Researcher: The target is the ATP-dependent Clp protease proteolytic subunit from Arsenicicoccus piscis: MLSSRPRARAPARVSPEGRDEQLPDPVRDDADQPGERTVDVYSRLLSERIIYLGTGIDDGVANTVIAQLIHLESESPDQPIALYVNSPGGSIPAMLAIYDAMQFVRCEVHTTCVGEAASTAAVLVAGGEAGHRSMLPHGRVVIHAPAAEGRGAIPDLILEADEVERVRTLLEEILARHTGRSCEQIREDTERDLILTAERALDYGVIDAIMTTRGER

The starting design is a 68-residue minibinder: SEEEEKIHQEFFEEQAEASEIYREKMAKAEDEGDEEEMEKVLEEYYVTQAEILLEFLDKLDEAQEAEQ

Backbone model:
Amino acid sequence: MLSSRPRARAPARVSPEGRDEQLPDPVRDDADQPGERTVDVYSRLLSERIIYLGTGIDDGVANTVIAQLIHLESESPDQPIALYVNSPGGSIPAMLAIYDAMQFVRCEVHTTCVGEAASTAAVLVAGGEAGHRSMLPHGRVVIHAPAAEGRGAIPDLILEADEVERVRTLLEEILARHTGRSCEQIREDTERDLILTAERALDYGVIDAIMTTRGER
Amino acid sequence: SEEEEKIHQEFFEEQAEASEIYREKMAKAEDEGDEEEMEKVLEEYYVTQAEILLEFLDKLDEAQEAEQ
């Protein structure tokens, strides 16, 4: 694949495509090369208006997803964007950046859980366009309360606990908004891990449908 | 439909297989402290999972068209 140019950091790639693929000659090396496979996948996803969140969430992943949201909006601000999620979650600030971008763009962002949406990733699934949040039948959504780890003097530990509580409240407020449940209900339900199969995620309000067909785009 | 159930089951199985391979390769790369290999393993995993997703979507589209 690609005489080229595989990036070190997957899957967080910004939209592609001014690379060799404009030139007829690169074709002879090309569909089977590792970097070209990566470029082909990103090109195919974007041509379908799909963003695939298939790894843990860190700053690099968030930057890529945000760039893809902005790119797809600029191409067609009136067409929905399909965000497929298979992720164990990750950085809360990175997830919040993605969440904010999803709310900001003019396009509806339709979310689908394909496999697992855990922790921060569950928030992204719930944060999709109302009526257009889906899950495949064998998937699961897992919601955890955030936890702190800290070392130091007692005043430092108190500051860390305060930040964990602030973030927990924020995530509970976001989930309450998108599920229609109260913040108090969310807090009670997530005192331990809340594990939701497809039917339970539907009943809980994280999703609107269990996806058996692709539907309209 | 039975065809759609088969398509969903195959998708789930392919995802699980790719995830298992990823975990094994990532654990080895982490144990060796090989950050370059860790990045390659992650990219390979993402690309494989994205290809599995795209094939799944194509199969669903084809099955839906056949029912019409």

Where do they meet?

Modeller: Every structure and binding effect here is computed, and none is measured. The binder's second helix lies across a target helix spanning R37 to E48 and the strand residues Y52 and Y84. Its first helix reaches target loops around V114, L136 and T212. Each step mutates the reference, meaning the best design so far, and is compared with it.

Researcher: What does E43K+V47L do?

Modeller: It is predicted to diminish binding sharply, leaving no reliable pose. Binder E43 hydrogen-bonds to target T38, and V47 rests against target R37 and T38. A lysine near that arginine may be repelled, but the two mutations are not separated.

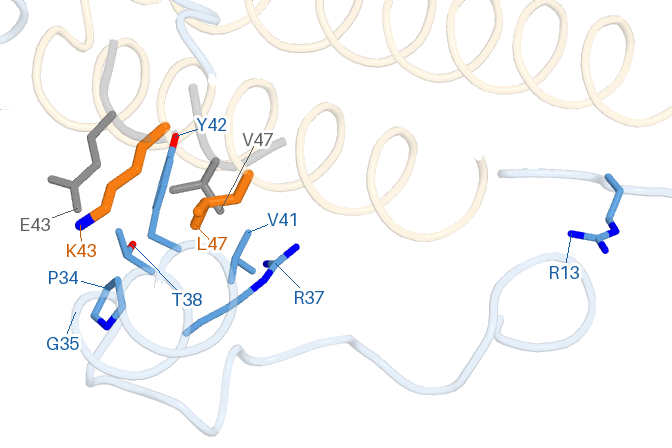
E43K+V47L near target R37 and T38, with old side chains gray, new ones orange and target residues blue. Here and below, any dashes link polar atoms that lie close in one sampled model; the text goes by what most predictions agree on, which may be fewer bonds.

Researcher: And F12N+Y46F?

Modeller: This variant is predicted to bind more weakly. In the first helix, N12 keeps touching target H138 and adds a hydrogen bond. F46 stays against target Y42 and Y52 and meets A10 and P11, but loses T55 and the hydrogen bond to Y52's backbone. Binder Q15 also loses its bond to target V114's backbone. Either mutation could be responsible.

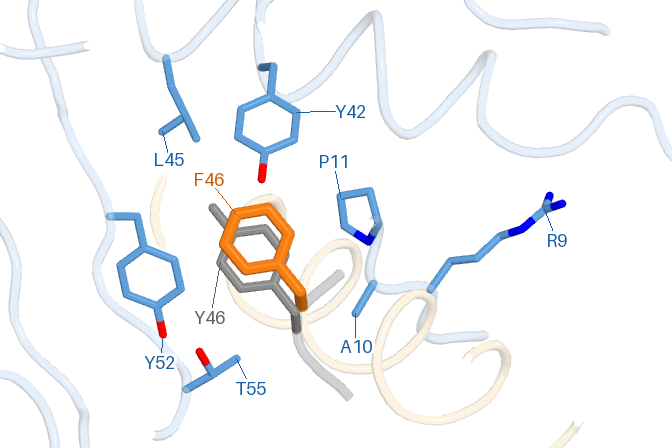
Y46F among target A10, P11, Y42 and Y52.

Researcher: What about L53Y+F56Y?

Modeller: Predicted binding falls steeply, and the binder has no dependable placement. Its L53 normally nestles against target Y52 and Y84, and F56 against target L136. These greasy contacts may not accommodate extra bulk and hydroxyl groups.

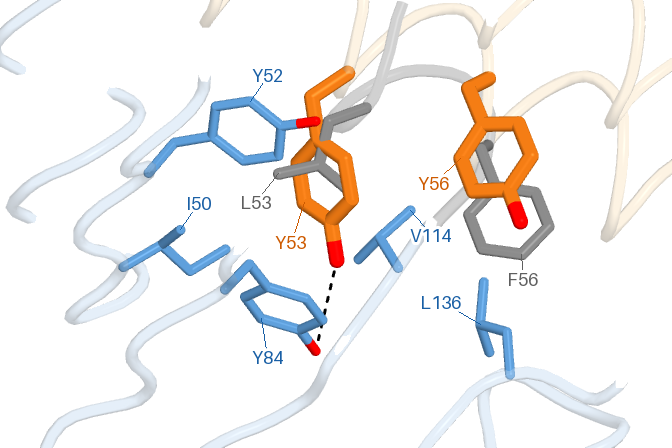
L53Y+F56Y beside target Y52, Y84 and L136.

Researcher: How does V47L+Q49T fare?

Modeller: It is predicted to boost binding and becomes the reference. The longer L47 retains target R37 and T38 and also reaches V41. T49 lies against target Y52, as glutamine did, and adds a hydrogen bond to it. These gains apparently outweigh losing binder Q15's bond to target V114, and they cast suspicion on E43K in the first step.

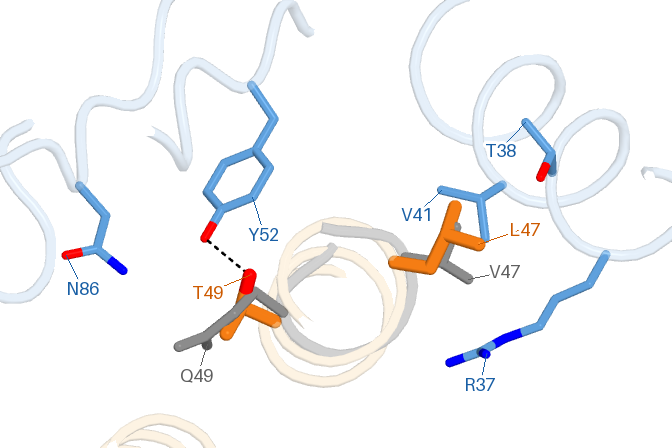
V47L+Q49T with target R37, T38, V41 and Y52.

Researcher: With those in place, what of L42I+L53F+D58L?

Modeller: The variant is predicted to bind far more weakly. Binder I42 loses target T55. L58 gives up a salt bridge with target R44, though it also removes a negative charge near E48. F53 adds target L45 and V114 to its neighbours, yet binder F11, E43 and Y46 all lose contacts, so the ring may disturb the surrounding fit.

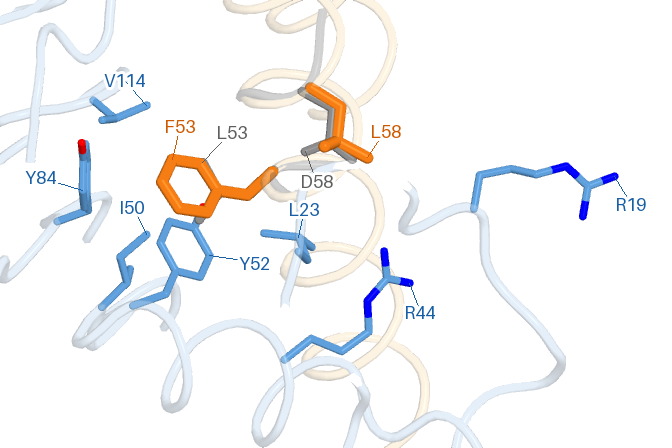
L53F+D58L near target R44, Y52, Y84 and V114, with the old binder overlaid on the new pose.

Researcher: And L42Y+F56Y+D61S?

Modeller: They are predicted to diminish binding greatly, and the binder shifts. Its new Y42 keeps target T55 and hydrogen-bonds to the backbone of G56. However, binder Y56 only grazes target L136, and S61 cannot preserve the salt bridge with target R214. Those losses probably outweigh the new bond.

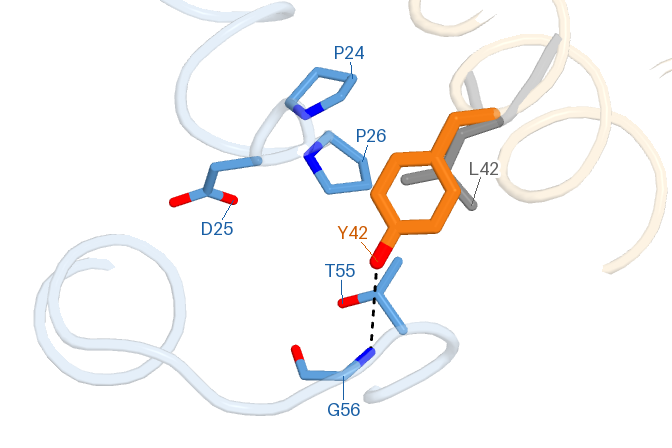
L42Y by target T55 and G56, with the old binder overlaid on the new pose.

Researcher: What happens with A50L+E51D?

Modeller: Much weaker binding is predicted. Binder A50 sits against target Y52, whereas leucine meets R44 and I50. The shorter D51 pairs with target R44 instead of R37 and leaves V41. The binder moves, pulling L47 off target R37 and T38. Alanine's small size may be what lets the helix sit close.

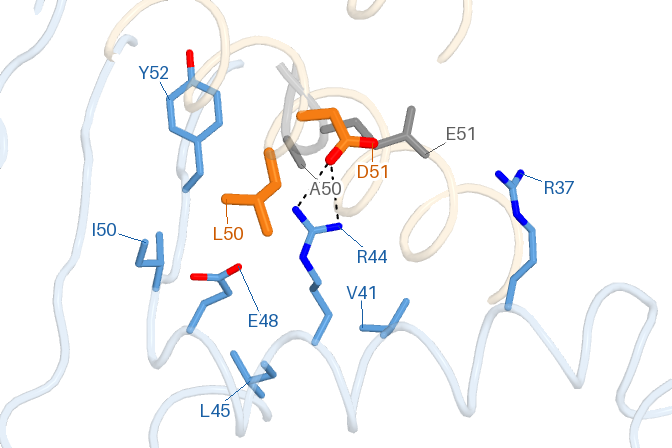
A50L+E51D among target R37, R44, I50 and Y52.

Researcher: What about L47V+Q64E?

Modeller: Predicted binding is essentially unchanged, so the reference stays. Binder V47 loses target V41, while E64 settles against target T213, which glutamine only brushed. Either these changes offset each other, or T49 supplies most of the earlier gain.

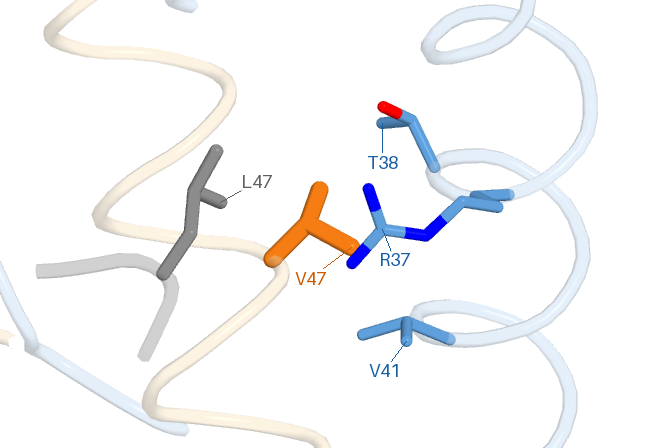
L47V beside target R37, T38 and V41.

Researcher: And Q15R+Q64Y?

Modeller: The pair is predicted to leave binding about level, and is not kept. Both binder glutamines touch the target only lightly. R15 now meets target G115, Y64 finds no lasting partner, and binder F11 loses target V114. Both mutated positions seem peripheral.

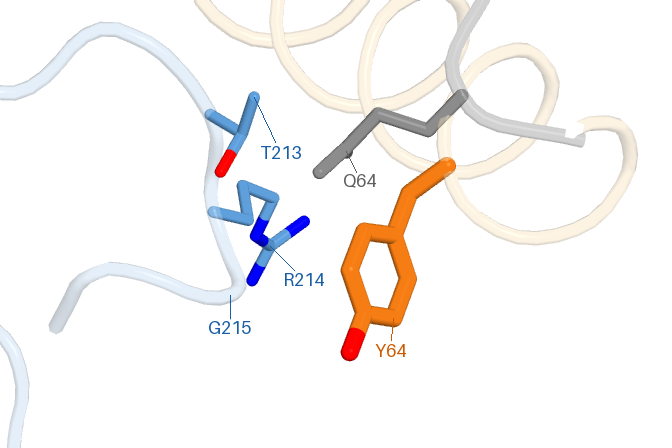
Q64Y near target T213, R214 and G215.

Researcher: How about L53M+L54M?

Modeller: This is predicted to diminish binding severely, with no trustworthy pose. Binder L53 covers target Y52 and Y84, and L54 covers R44 and L45. Methionine is hydrophobic too, but unbranched and more flexible, so shape probably matters here as well.

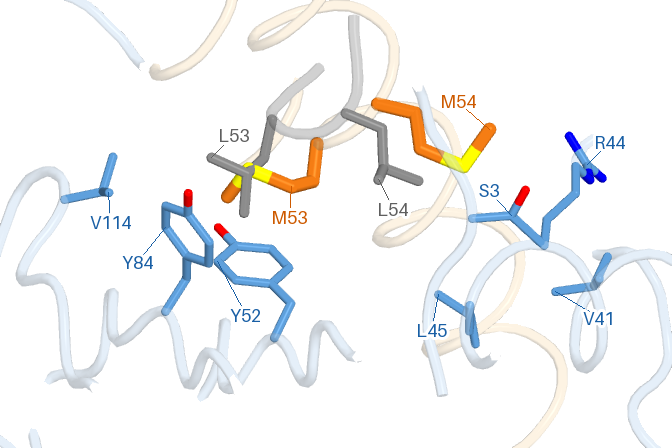
L53M+L54M with target R44, L45, Y52 and Y84.

Researcher: What does Y46H+L47F give?

Modeller: A design predicted to bind much more weakly, in a shifted pose. H46 keeps tyrosine's neighbours, trading the bond to target Y52's backbone for hydrogen bonding with Y42. F47 holds only target V41. Binder E43 loses its bond to target T38, and binder E44 and T48 lose theirs to R37. A ring at 47 may disrupt this polar cluster.

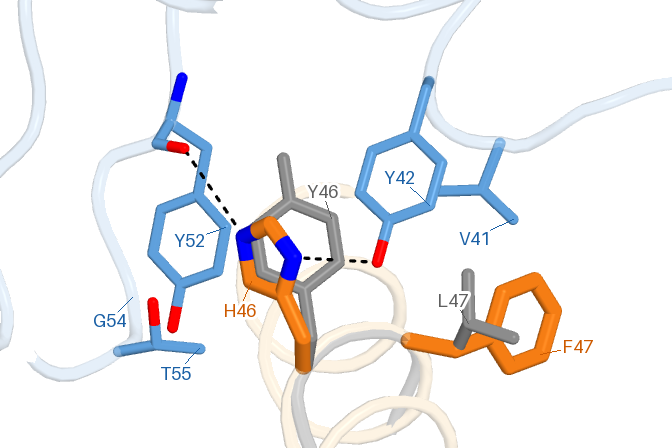
Y46H+L47F near target V41, Y42 and Y52, with the old binder overlaid on the new pose.

Researcher: And E4D+L47H+D61N?

Modeller: Binding is predicted to weaken markedly. Binder position 4 remains marginal. H47, like phenylalanine, keeps only target V41, and the same bonds to target R37 and T38 disappear, strengthening the case against rings there. Neutral N61 also forfeits the salt bridge with target R214, so the blame may be shared.

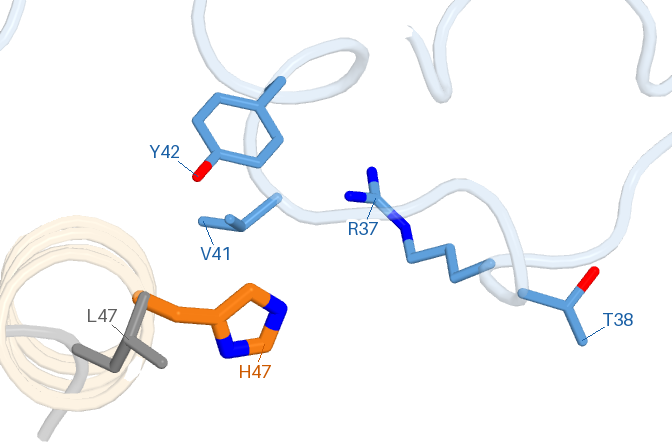
L47H beside target R37, T38 and V41.

Researcher: What about T48H+F56W+L60F?

Modeller: A large drop in binding is predicted, and the pose becomes uncertain. In the reference, binder T48 hydrogen-bonds to target R37, F56 leans on L136, and L60 skims T212 to R214. All three replacements are larger, so crowding is plausible, though its source is unclear.

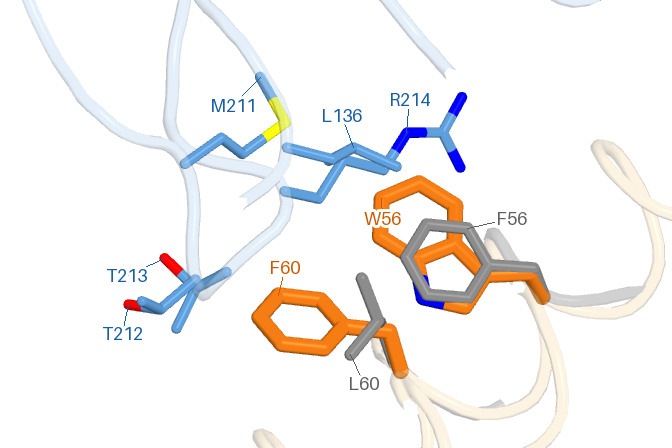
F56W+L60F near target L136 and T212 to R214, with the variant overlaid on the earlier pose.

Researcher: How does Q15L+Y46A do?

Modeller: It is predicted to diminish binding heavily. Binder position 15 makes only glancing contact either way. A46 hardly reaches target Y42, Y52, G54 and T55, which the ring covered, and binder E43 and T48 lose their hydrogen bonds. The missing ring is the likelier cause.

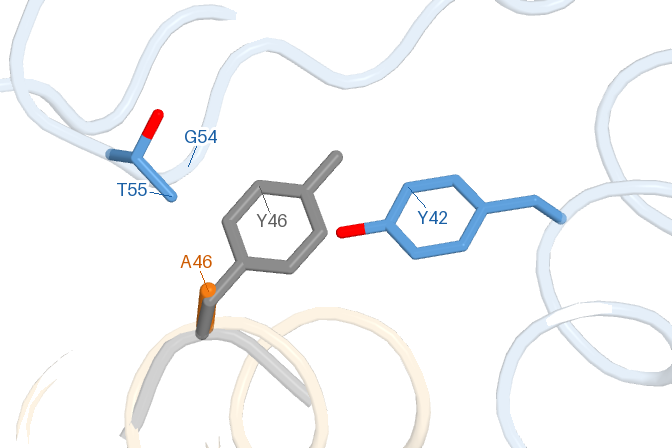
Y46A by target Y42, G54 and T55, with the old binder overlaid on the new pose.

Researcher: And L57A+Q64K?

Modeller: That variant is predicted to bind far more weakly. Binder L57 spans target Y84 and R214, while alanine merely brushes I50, and K64 has no stable contact. The binder shifts: its H8 leaves target P137 and T212, and its D61 approaches the like-charged target E48. Since position 64 tolerates other changes, L57 looks like an anchor.

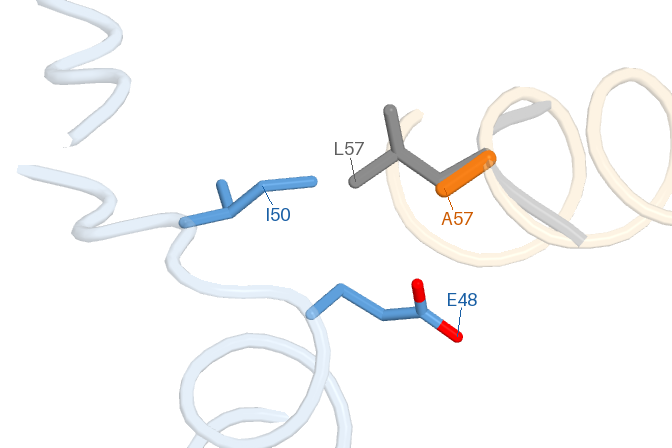
L57A near target E48 and I50, with the old binder overlaid on the new pose.

Researcher: What of E4I+L42T+Y46F?

Modeller: This design is predicted to bind more tightly and becomes the reference. Binder I4 still only skims target T212 and T213, and T42 keeps target T55. F46 covers the same patch as tyrosine, without the bond to target Y52's backbone. The contacts don't explain the gain, but the hydroxyl appears dispensable here, although Y46F fares worse alongside F12N in the starting design.

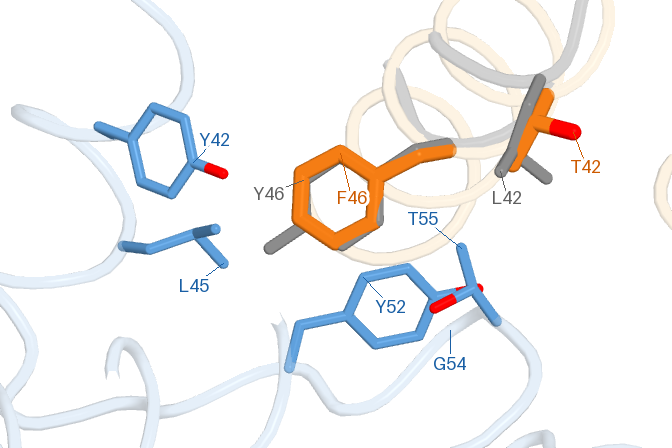
L42T+Y46F with target Y42, Y52, G54 and T55.

Researcher: And E36N+L54E+L57Q?

Modeller: They are predicted to diminish binding drastically, leaving no credible pose. Binder E36 has no consistent target partner, but L54 lies against target R44 and L45, and L57 against Y84 and R214. Polar replacements probably spoil that hydrophobic packing, even with arginines nearby.

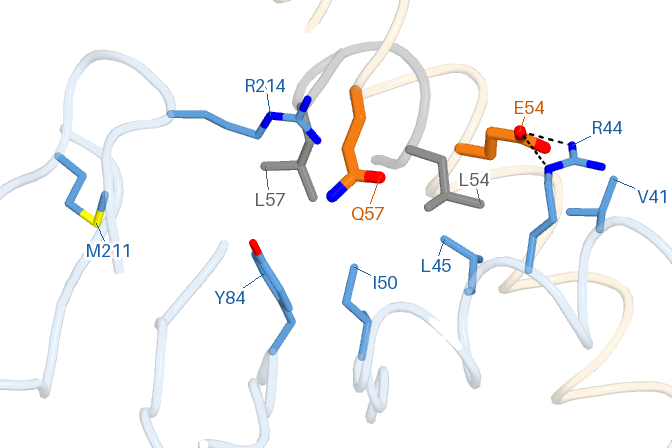
L54E+L57Q among target R44, L45, Y84 and R214.

Researcher: Which design comes out best?

Modeller: The one carrying E4I+L42T+Y46F+V47L+Q49T, which has a confidently modelled interface and is predicted to bind much more tightly than the start: SEEIEKIHQEFFEEQAEASEIYREKMAKAEDEGDEEEMEKVTEEYFLTTAEILLEFLDKLDEAQEAEQ

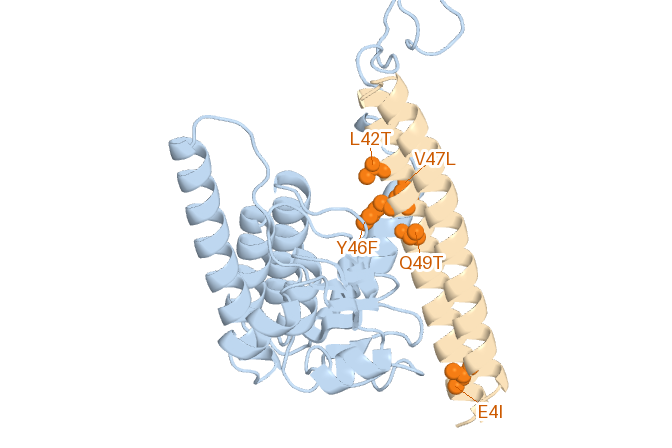
The final complex, with the target pale blue, the binder pale orange and mutated side chains as orange spheres.

Researcher: So what does this target want from a binder?

Modeller: The predictions favor a closely fitted hydrophobic face on the second helix, though grouped mutations leave individual roles inferred. That means phenylalanine or tyrosine at binder 46 over target Y42 and Y52, leucine or valine at 47, and small alanine at 50. Leucines at 53, 54 and 57 cover the surface around target L45 and Y84, with F56 against L136. The first helix adds H8, F11 and F12 along the target's loops.

Polar partners frame that face: binder T49 for target Y52, binder E44, T48 and E51 for target R37, and binder D61 for target R214. Binder positions 15 and 64 look more forgiving. The predictions argue against rings at 47 or 53, extra bulk at 50 or 56, alanine at 46 or 57, methionines or polar residues replacing the core leucines, and removing the acidic side chains that pair with the target's arginines.